The starting design is a 125-residue nanobody (VHH) modelled against a YueH-like protein from Salinicoccus. All the structures and binding outcomes described here come from computation, and none from measurement. Residues are numbered sequentially along each chain, not by an antibody scheme.

Target sequence: MQQTKIDIGGATAPAYIYDNDKETYIISIPYINFSLELSQALPREDAEDEIIAHLFHMMDEDECAEIAGTLMDAADKQ

Starting binder: QVQLQESGGGLVQPGGSLRLSCAASGFTDNIIAMGWFRQAPGKEREFVAASNLRYGSTNYADSVKGRFTISTDNAKNTVYLQMNSLNSGDTAVYYCAALQREPTPGGYYKPTAYWGQGTQVTVSS

Here is the predicted structure of the unmutated complex.
Amino acid sequence: MQQTKIDIGGATAPAYIYDNDKETYIISIPYINFSLELSQALPREDAEDEIIAHLFHMMDEDECAEIAGTLMDAADKQ
Amino acid sequence: QVQLQESGGGLVQPGGSLRLSCAASGFTDNIIAMGWFRQAPGKEREFVAASNLRYGSTNYADSVKGRFTISTDNAKNTVYLQMNSLNSGDTAVYYCAALQREPTPGGYYKPTAYWGQGTQVTVSS
């Protein structure tokens, strides 16, 4: 499991990326009650788009893109 | 240029149903998602539902889960919102939204949001 830090509205929050049997990532951001399961077979840009699509309802598109990139950087370190 | 056109709003009795449509033009292969937001008088705009057009995953606000269904027709770049079991709390202007990656002057692509003009949904007896 990887832990990273993301910026949400100017505040730093922890995020967690769990490798589920080399098949999926499970992503959790507890401070905003966010959880998402992604296939590891997705190309990185498509995985980022999936994250962005699920974040957009609570933050603007620039924040979504930054967070998605940070989460996938942490996922790729596993 | 991306343009969104909503339709399907109207007046409905409590417990009734409506189906909203949003047709998009000017989209490229860089589309991320389409969805719906709503705004009631005196309130901030709130999320309703969205779908990733490439993979079809969906997300719903808790207040509409089990009553509203988002669907897409990828051949037409159109998103639909089937609204069932409507109540007075659903009265609002419903906006279609889309996210598409657009080129920047720096040579990178970034997500950009586009918004429709809104369609009124009124639930009253």

The binder sits on a largely helical surface. Its R54 and R101 form salt bridges within an acidic patch made of target E45, D46, E48 and D49, while its N52 and S57 hydrogen-bond to target E50. Nearby, the target's F56 is surrounded by the binder's L99 and A113, from CDR3, and F37 and W115, from the framework. Each variant carries one swap and is compared with the parent, the best design up to that point.

The complex formed with the binder bearing N59→G is likely about as tight as with the parent. In CDR2, N59 rests against target H54, whereas glycine makes no steady contact. Elsewhere, binder I32 and R101 gain packing, and A113 loses a backbone hydrogen bond to target E61. The asparagine appears dispensable, but removing it brings no advantage, so the parent stays.

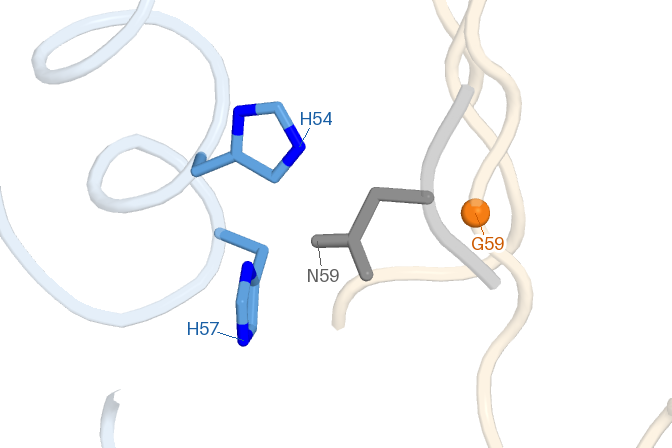
N59→G near target H54 and H57, with the old side chain in gray, the new one in orange and target residues in blue. In every panel, a dashed line is a polar contact in that particular model; a bond that most other predictions lack is treated as absent in the text.

In the model, R54→K leaves the binder no better or worse at binding. This CDR2 arginine forms salt bridges with target D46 and D49. Lysine packs against D46 and keeps that bridge, but lets go of D49. A positive charge paired with D46 may be sufficient here. The swap is not kept.

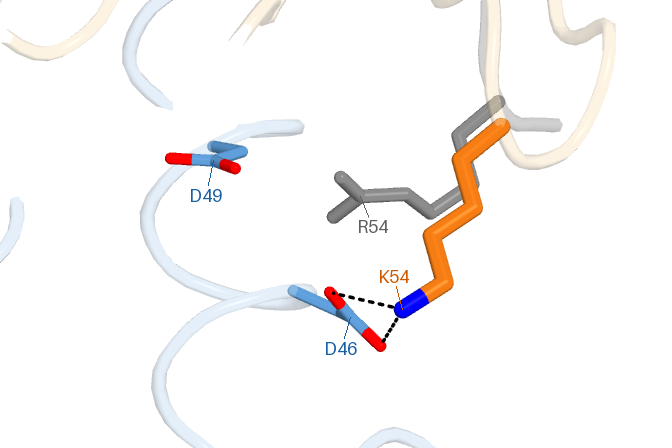
R54→K beside target D46 and D49.

L99→G is predicted to make the binder less potent than the parent. The CDR3 leucine lies against the ring of target F56, and with glycine the model cannot place the binder confidently. Losing the side chain probably leaves a gap in the nonpolar cluster around that ring. Leucine stays.

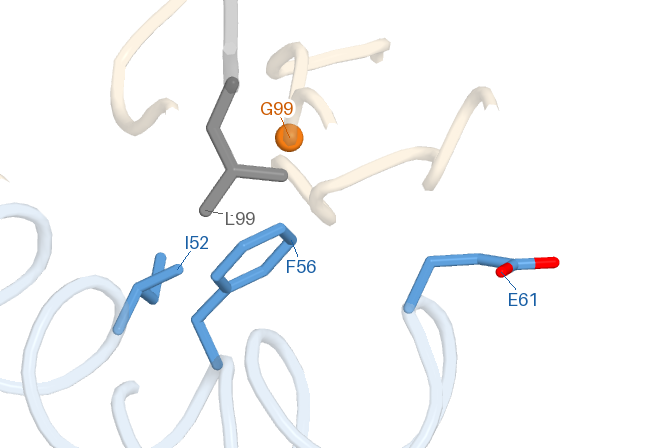
L99→G with target I52, F56 and E61.

N59→R renders the modelled binder no more or less sticky toward the target. Arginine keeps the packing against target H54 and adds a hydrogen bond to the backbone of target A53. An extra hydrogen bond need not help, since polar groups give up bonds to water to form it. The parent is unchanged.

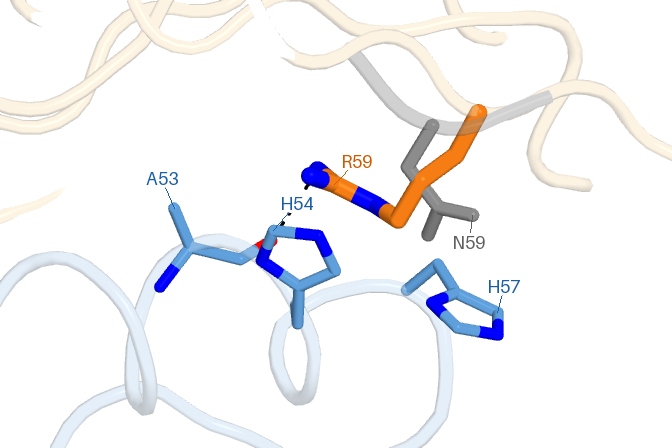
N59→R with target A53, H54 and H57.

For the I32→F variant, predicted affinity improves. In CDR1, both side chains pack against target D49 and I52, so the gain may lie in how fully the larger ring covers them. Binder R54 also settles against target D46, while R101 gives up its salt bridge to target E45. This variant becomes the parent.

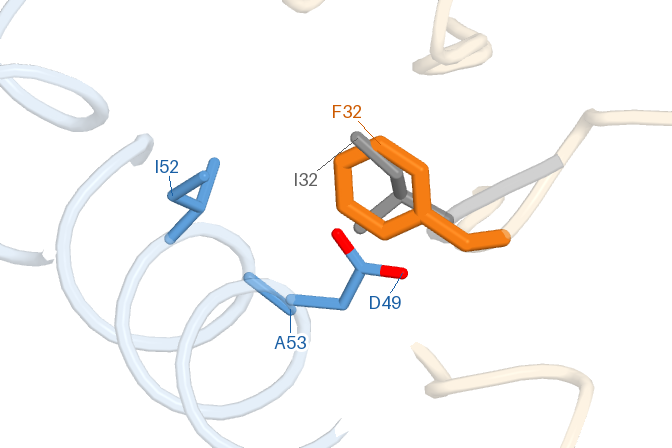
I32→F with target D49, I52 and A53.

The complex with the binder bearing R101→G is likely looser than with the parent. This CDR3 arginine lies along target E45 and D49 and forms salt bridges with E48 and D49. Glycine offers neither charge nor reach, and no reliable pose emerges. The swap is dropped, although it cannot tell us which property matters more.

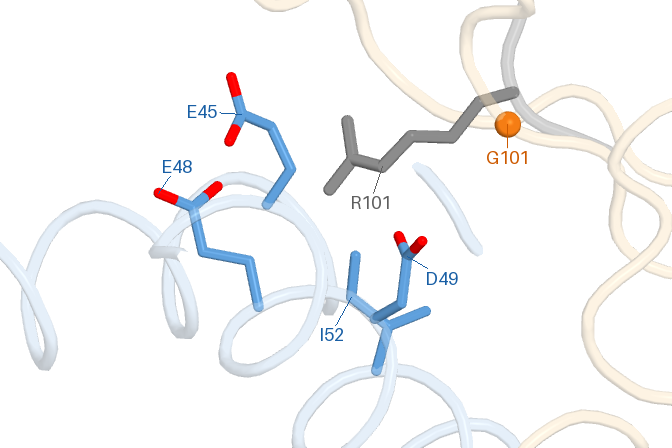
R101→G among target E45, E48, D49 and I52.

In the model, R101→V leaves the binder far worse at binding. Valine supplies a short, branched side chain, but nothing to pair with the target's carboxylates, and the binder's placement is again uncertain. Without a dependable pose, contacts cannot explain why the setback is so large. Arginine stays.

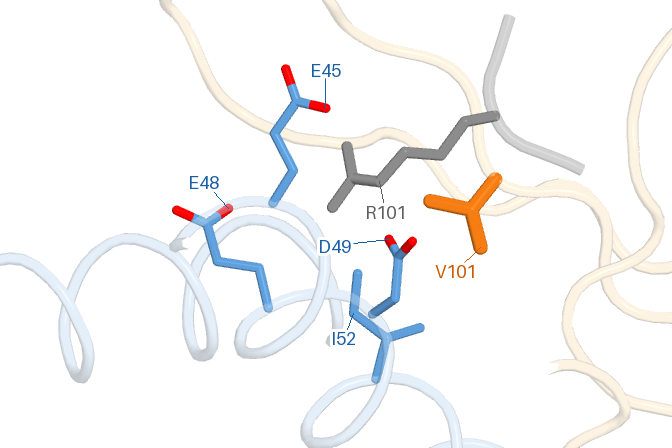
R101→V among target E45, E48, D49 and I52.

F32→K is expected to make the binder less potent. Lysine still packs against target D49, but forms no salt bridge with it and loses the ring's contact with target I52. Other contacts shift too, with binder F47 moving from target H57 to H54. Despite the acidic neighbor, this position seems to call for nonpolar surface, and phenylalanine is retained.

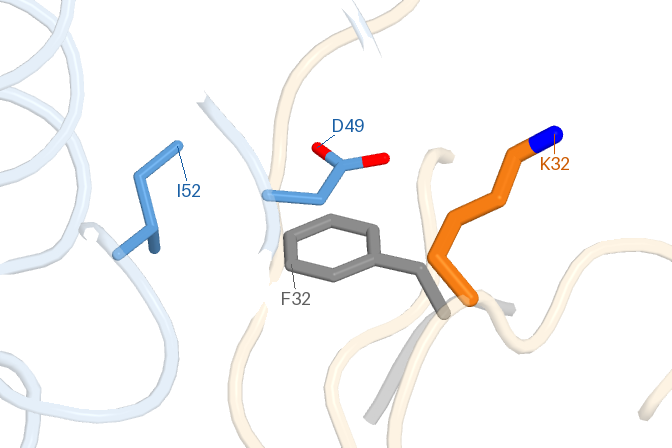
F32→K beside target D49 and I52.

L99→E renders the binder much less sticky in the prediction. The swap puts a carboxylate where leucine meets target F56, and the model settles on no trustworthy arrangement. Burying a charge is costly, and nearby target E61 may repel it. Together with the glycine result, this suggests a need for hydrophobic bulk, so leucine remains.

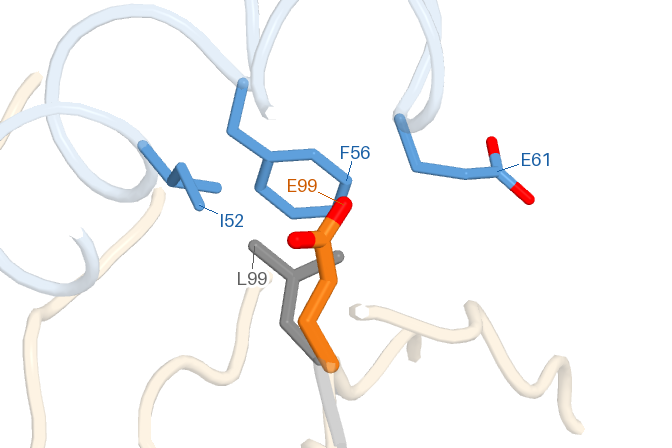
L99→E with target I52, F56 and E61.

For the R101→L variant, computed affinity declines. Leucine could mimic some of the packing of arginine's hydrocarbon stem, but not its salt bridges to target E48 and D49, and the pose is once more unresolved. Glycine, valine and leucine all lack a positive charge, the likeliest shared reason for their losses. The parent stands.

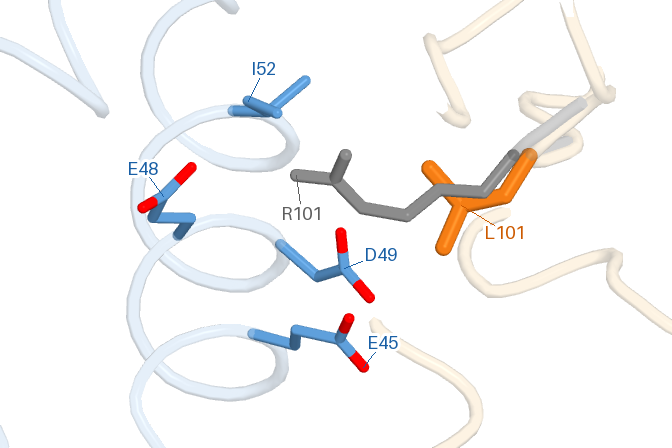
R101→L among target E45, E48, D49 and I52.

The complex with the binder bearing Y55→L is likely much tighter than with the parent. In CDR2, tyrosine packs against target L42 and D46 and hydrogen-bonds to D46. Leucine keeps L42 and leans on target E50 instead, while binder R54 loses its packing against D46. The compact aliphatic side chain may fit this spot well enough to outweigh the lost hydrogen bond. It joins F32 in the new parent.

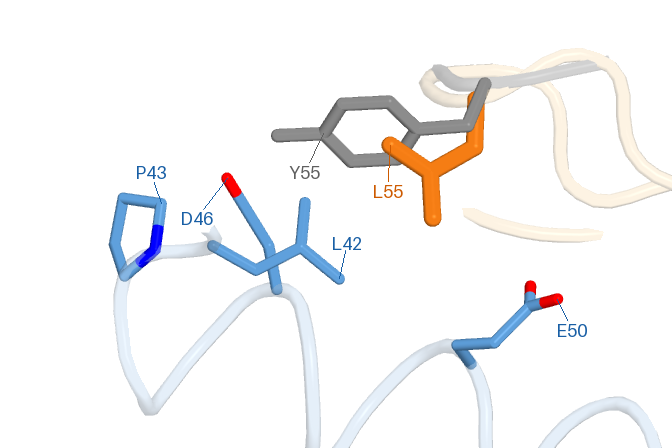
Y55→L with target L42, P43, D46 and E50.

In the model, F32→V leaves the binder worse at binding. Valine touches target D49 but falls short of I52, and a salt bridge gained between binder K110 and target D62 does not make up the difference. Both lysine and valine lose I52, which points to covering that residue as the ring's role. Phenylalanine stays.

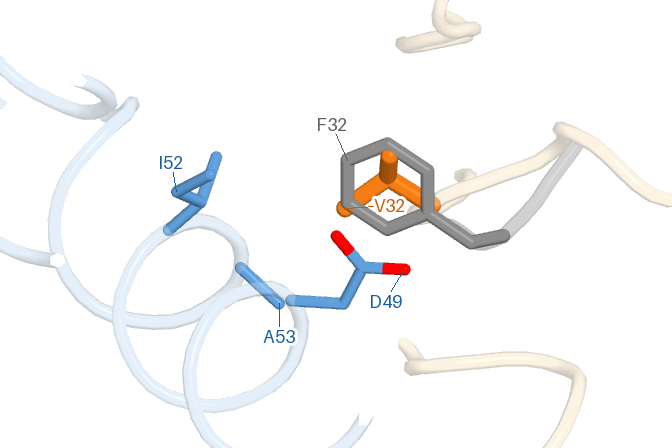
F32→V with target D49, I52 and A53.

N59→H is predicted to leave the binder about as potent as the parent. Like arginine, histidine packs against target H54 and hydrogen-bonds to the backbone of target A53. The bridge from binder K110 to target D62 also appears. With such different side chains performing alike, position 59 seems to contribute little, and asparagine is kept.

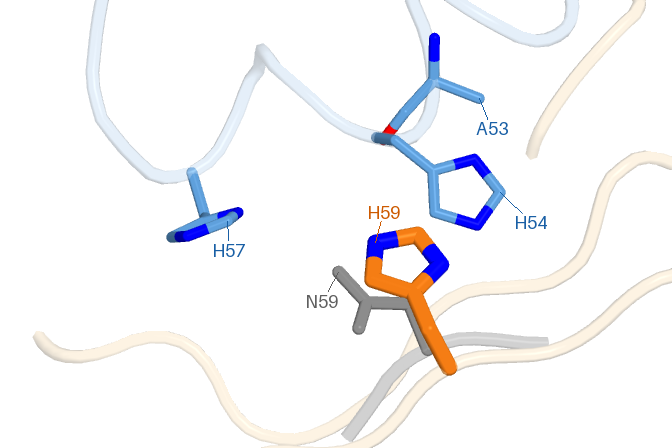
N59→H with target A53, H54 and H57.

P111→V renders the modelled binder stickier toward the target. In the parent, this CDR3 proline rests on target E61 and A65. Valine keeps E61 and exchanges A65 for I52, while binder A113 loses its backbone hydrogen bond to E61. New hydrophobic contact may account for the gain, as may release of proline's constraint on the loop. The swap is carried forward.

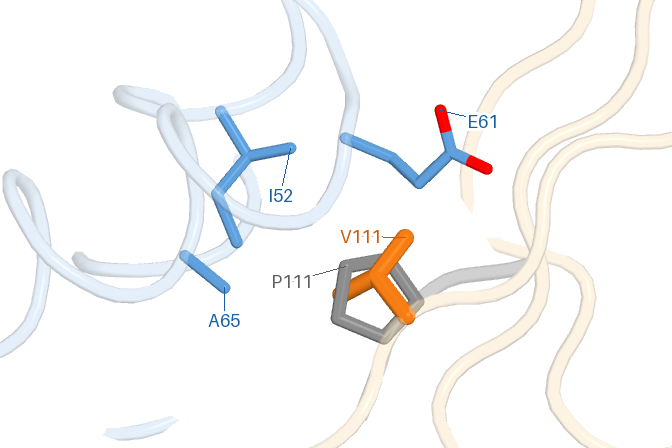
P111→V with target I52, E61 and A65.

For the Y109→V variant, predicted affinity improves. The CDR3 tyrosine lies against target I52, whereas valine packs against target E48 and A65. The smaller side chain may let the loop nestle between these helical residues, though the contacts alone do not establish why that is preferable. This variant becomes the parent.

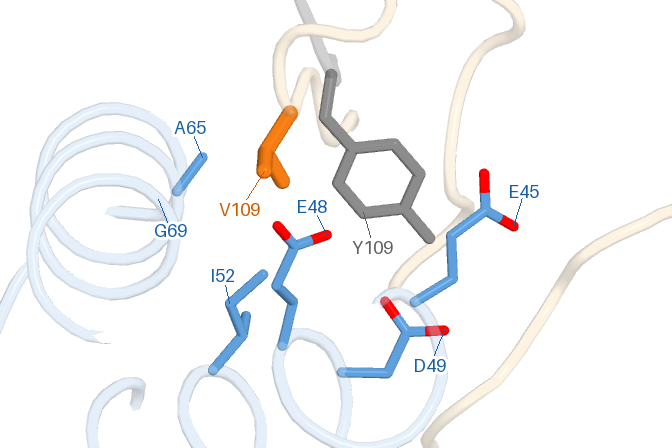
Y109→V with target E45, E48, D49, I52, A65 and G69.

The complex with the binder bearing A33→D is likely looser than with the parent. In CDR1, alanine only grazes target A53. Aspartate presses against it, and binder V111 regains a contact with target I52 that the parent lacks. The added packing probably cannot repay the cost of placing a negative charge against a methyl group on an already acidic surface. Alanine is retained.

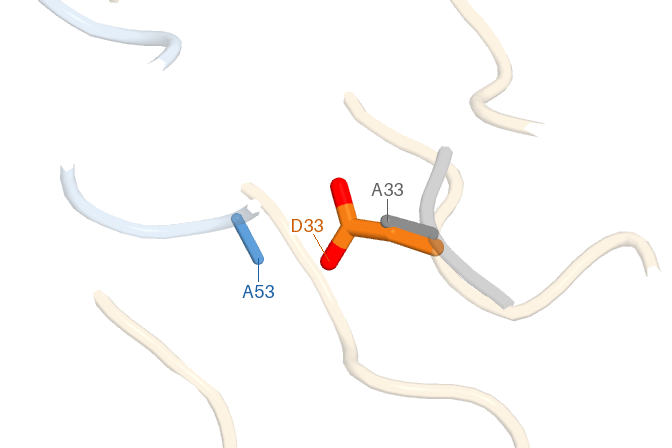
A33→D beside target A53.

The best design overall combines I32→F, Y55→L, P111→V and Y109→V. It has a confidently modelled interface and is predicted to bind far better than the starting design.

Final binder: QVQLQESGGGLVQPGGSLRLSCAASGFTDNIFAMGWFRQAPGKEREFVAASNLRLGSTNYADSVKGRFTISTDNAKNTVYLQMNSLNSGDTAVYYCAALQREPTPGGYVKVTAYWGQGTQVTVSS

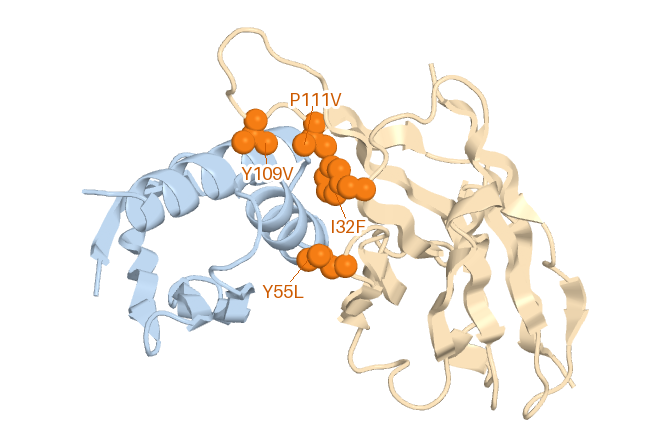
The whole final complex, with the target in pale blue, the binder in pale orange and side chains that differ from the start as orange spheres.

Against this target, the predictions favor nonpolar packing supported by well-placed positive charge. Binder position 99 needs a hydrophobic side chain such as leucine against target F56, where binder F37, A113 and W115 also gather, though these were not varied. Position 32 does best with a large ring that covers target D49 and I52. Compact aliphatic side chains are preferred elsewhere: leucine at 55 against target L42 and E50, valine at 109 against target E48 and A65, and valine at 111 against target E61.

In the acidic patch, the predictions favor arginine at binder position 101, bridging target E48 and D49, while either arginine or lysine at 54 serves target D46. The hydrogen bonds from binder N52 and S57 to target E50 persist in the final design but are untested, and position 59 tolerates varied side chains without benefit. The changes to avoid are an uncharged residue at 101, glycine at 99, a small or charged residue at 32, and an acidic side chain at 33 or, especially, 99.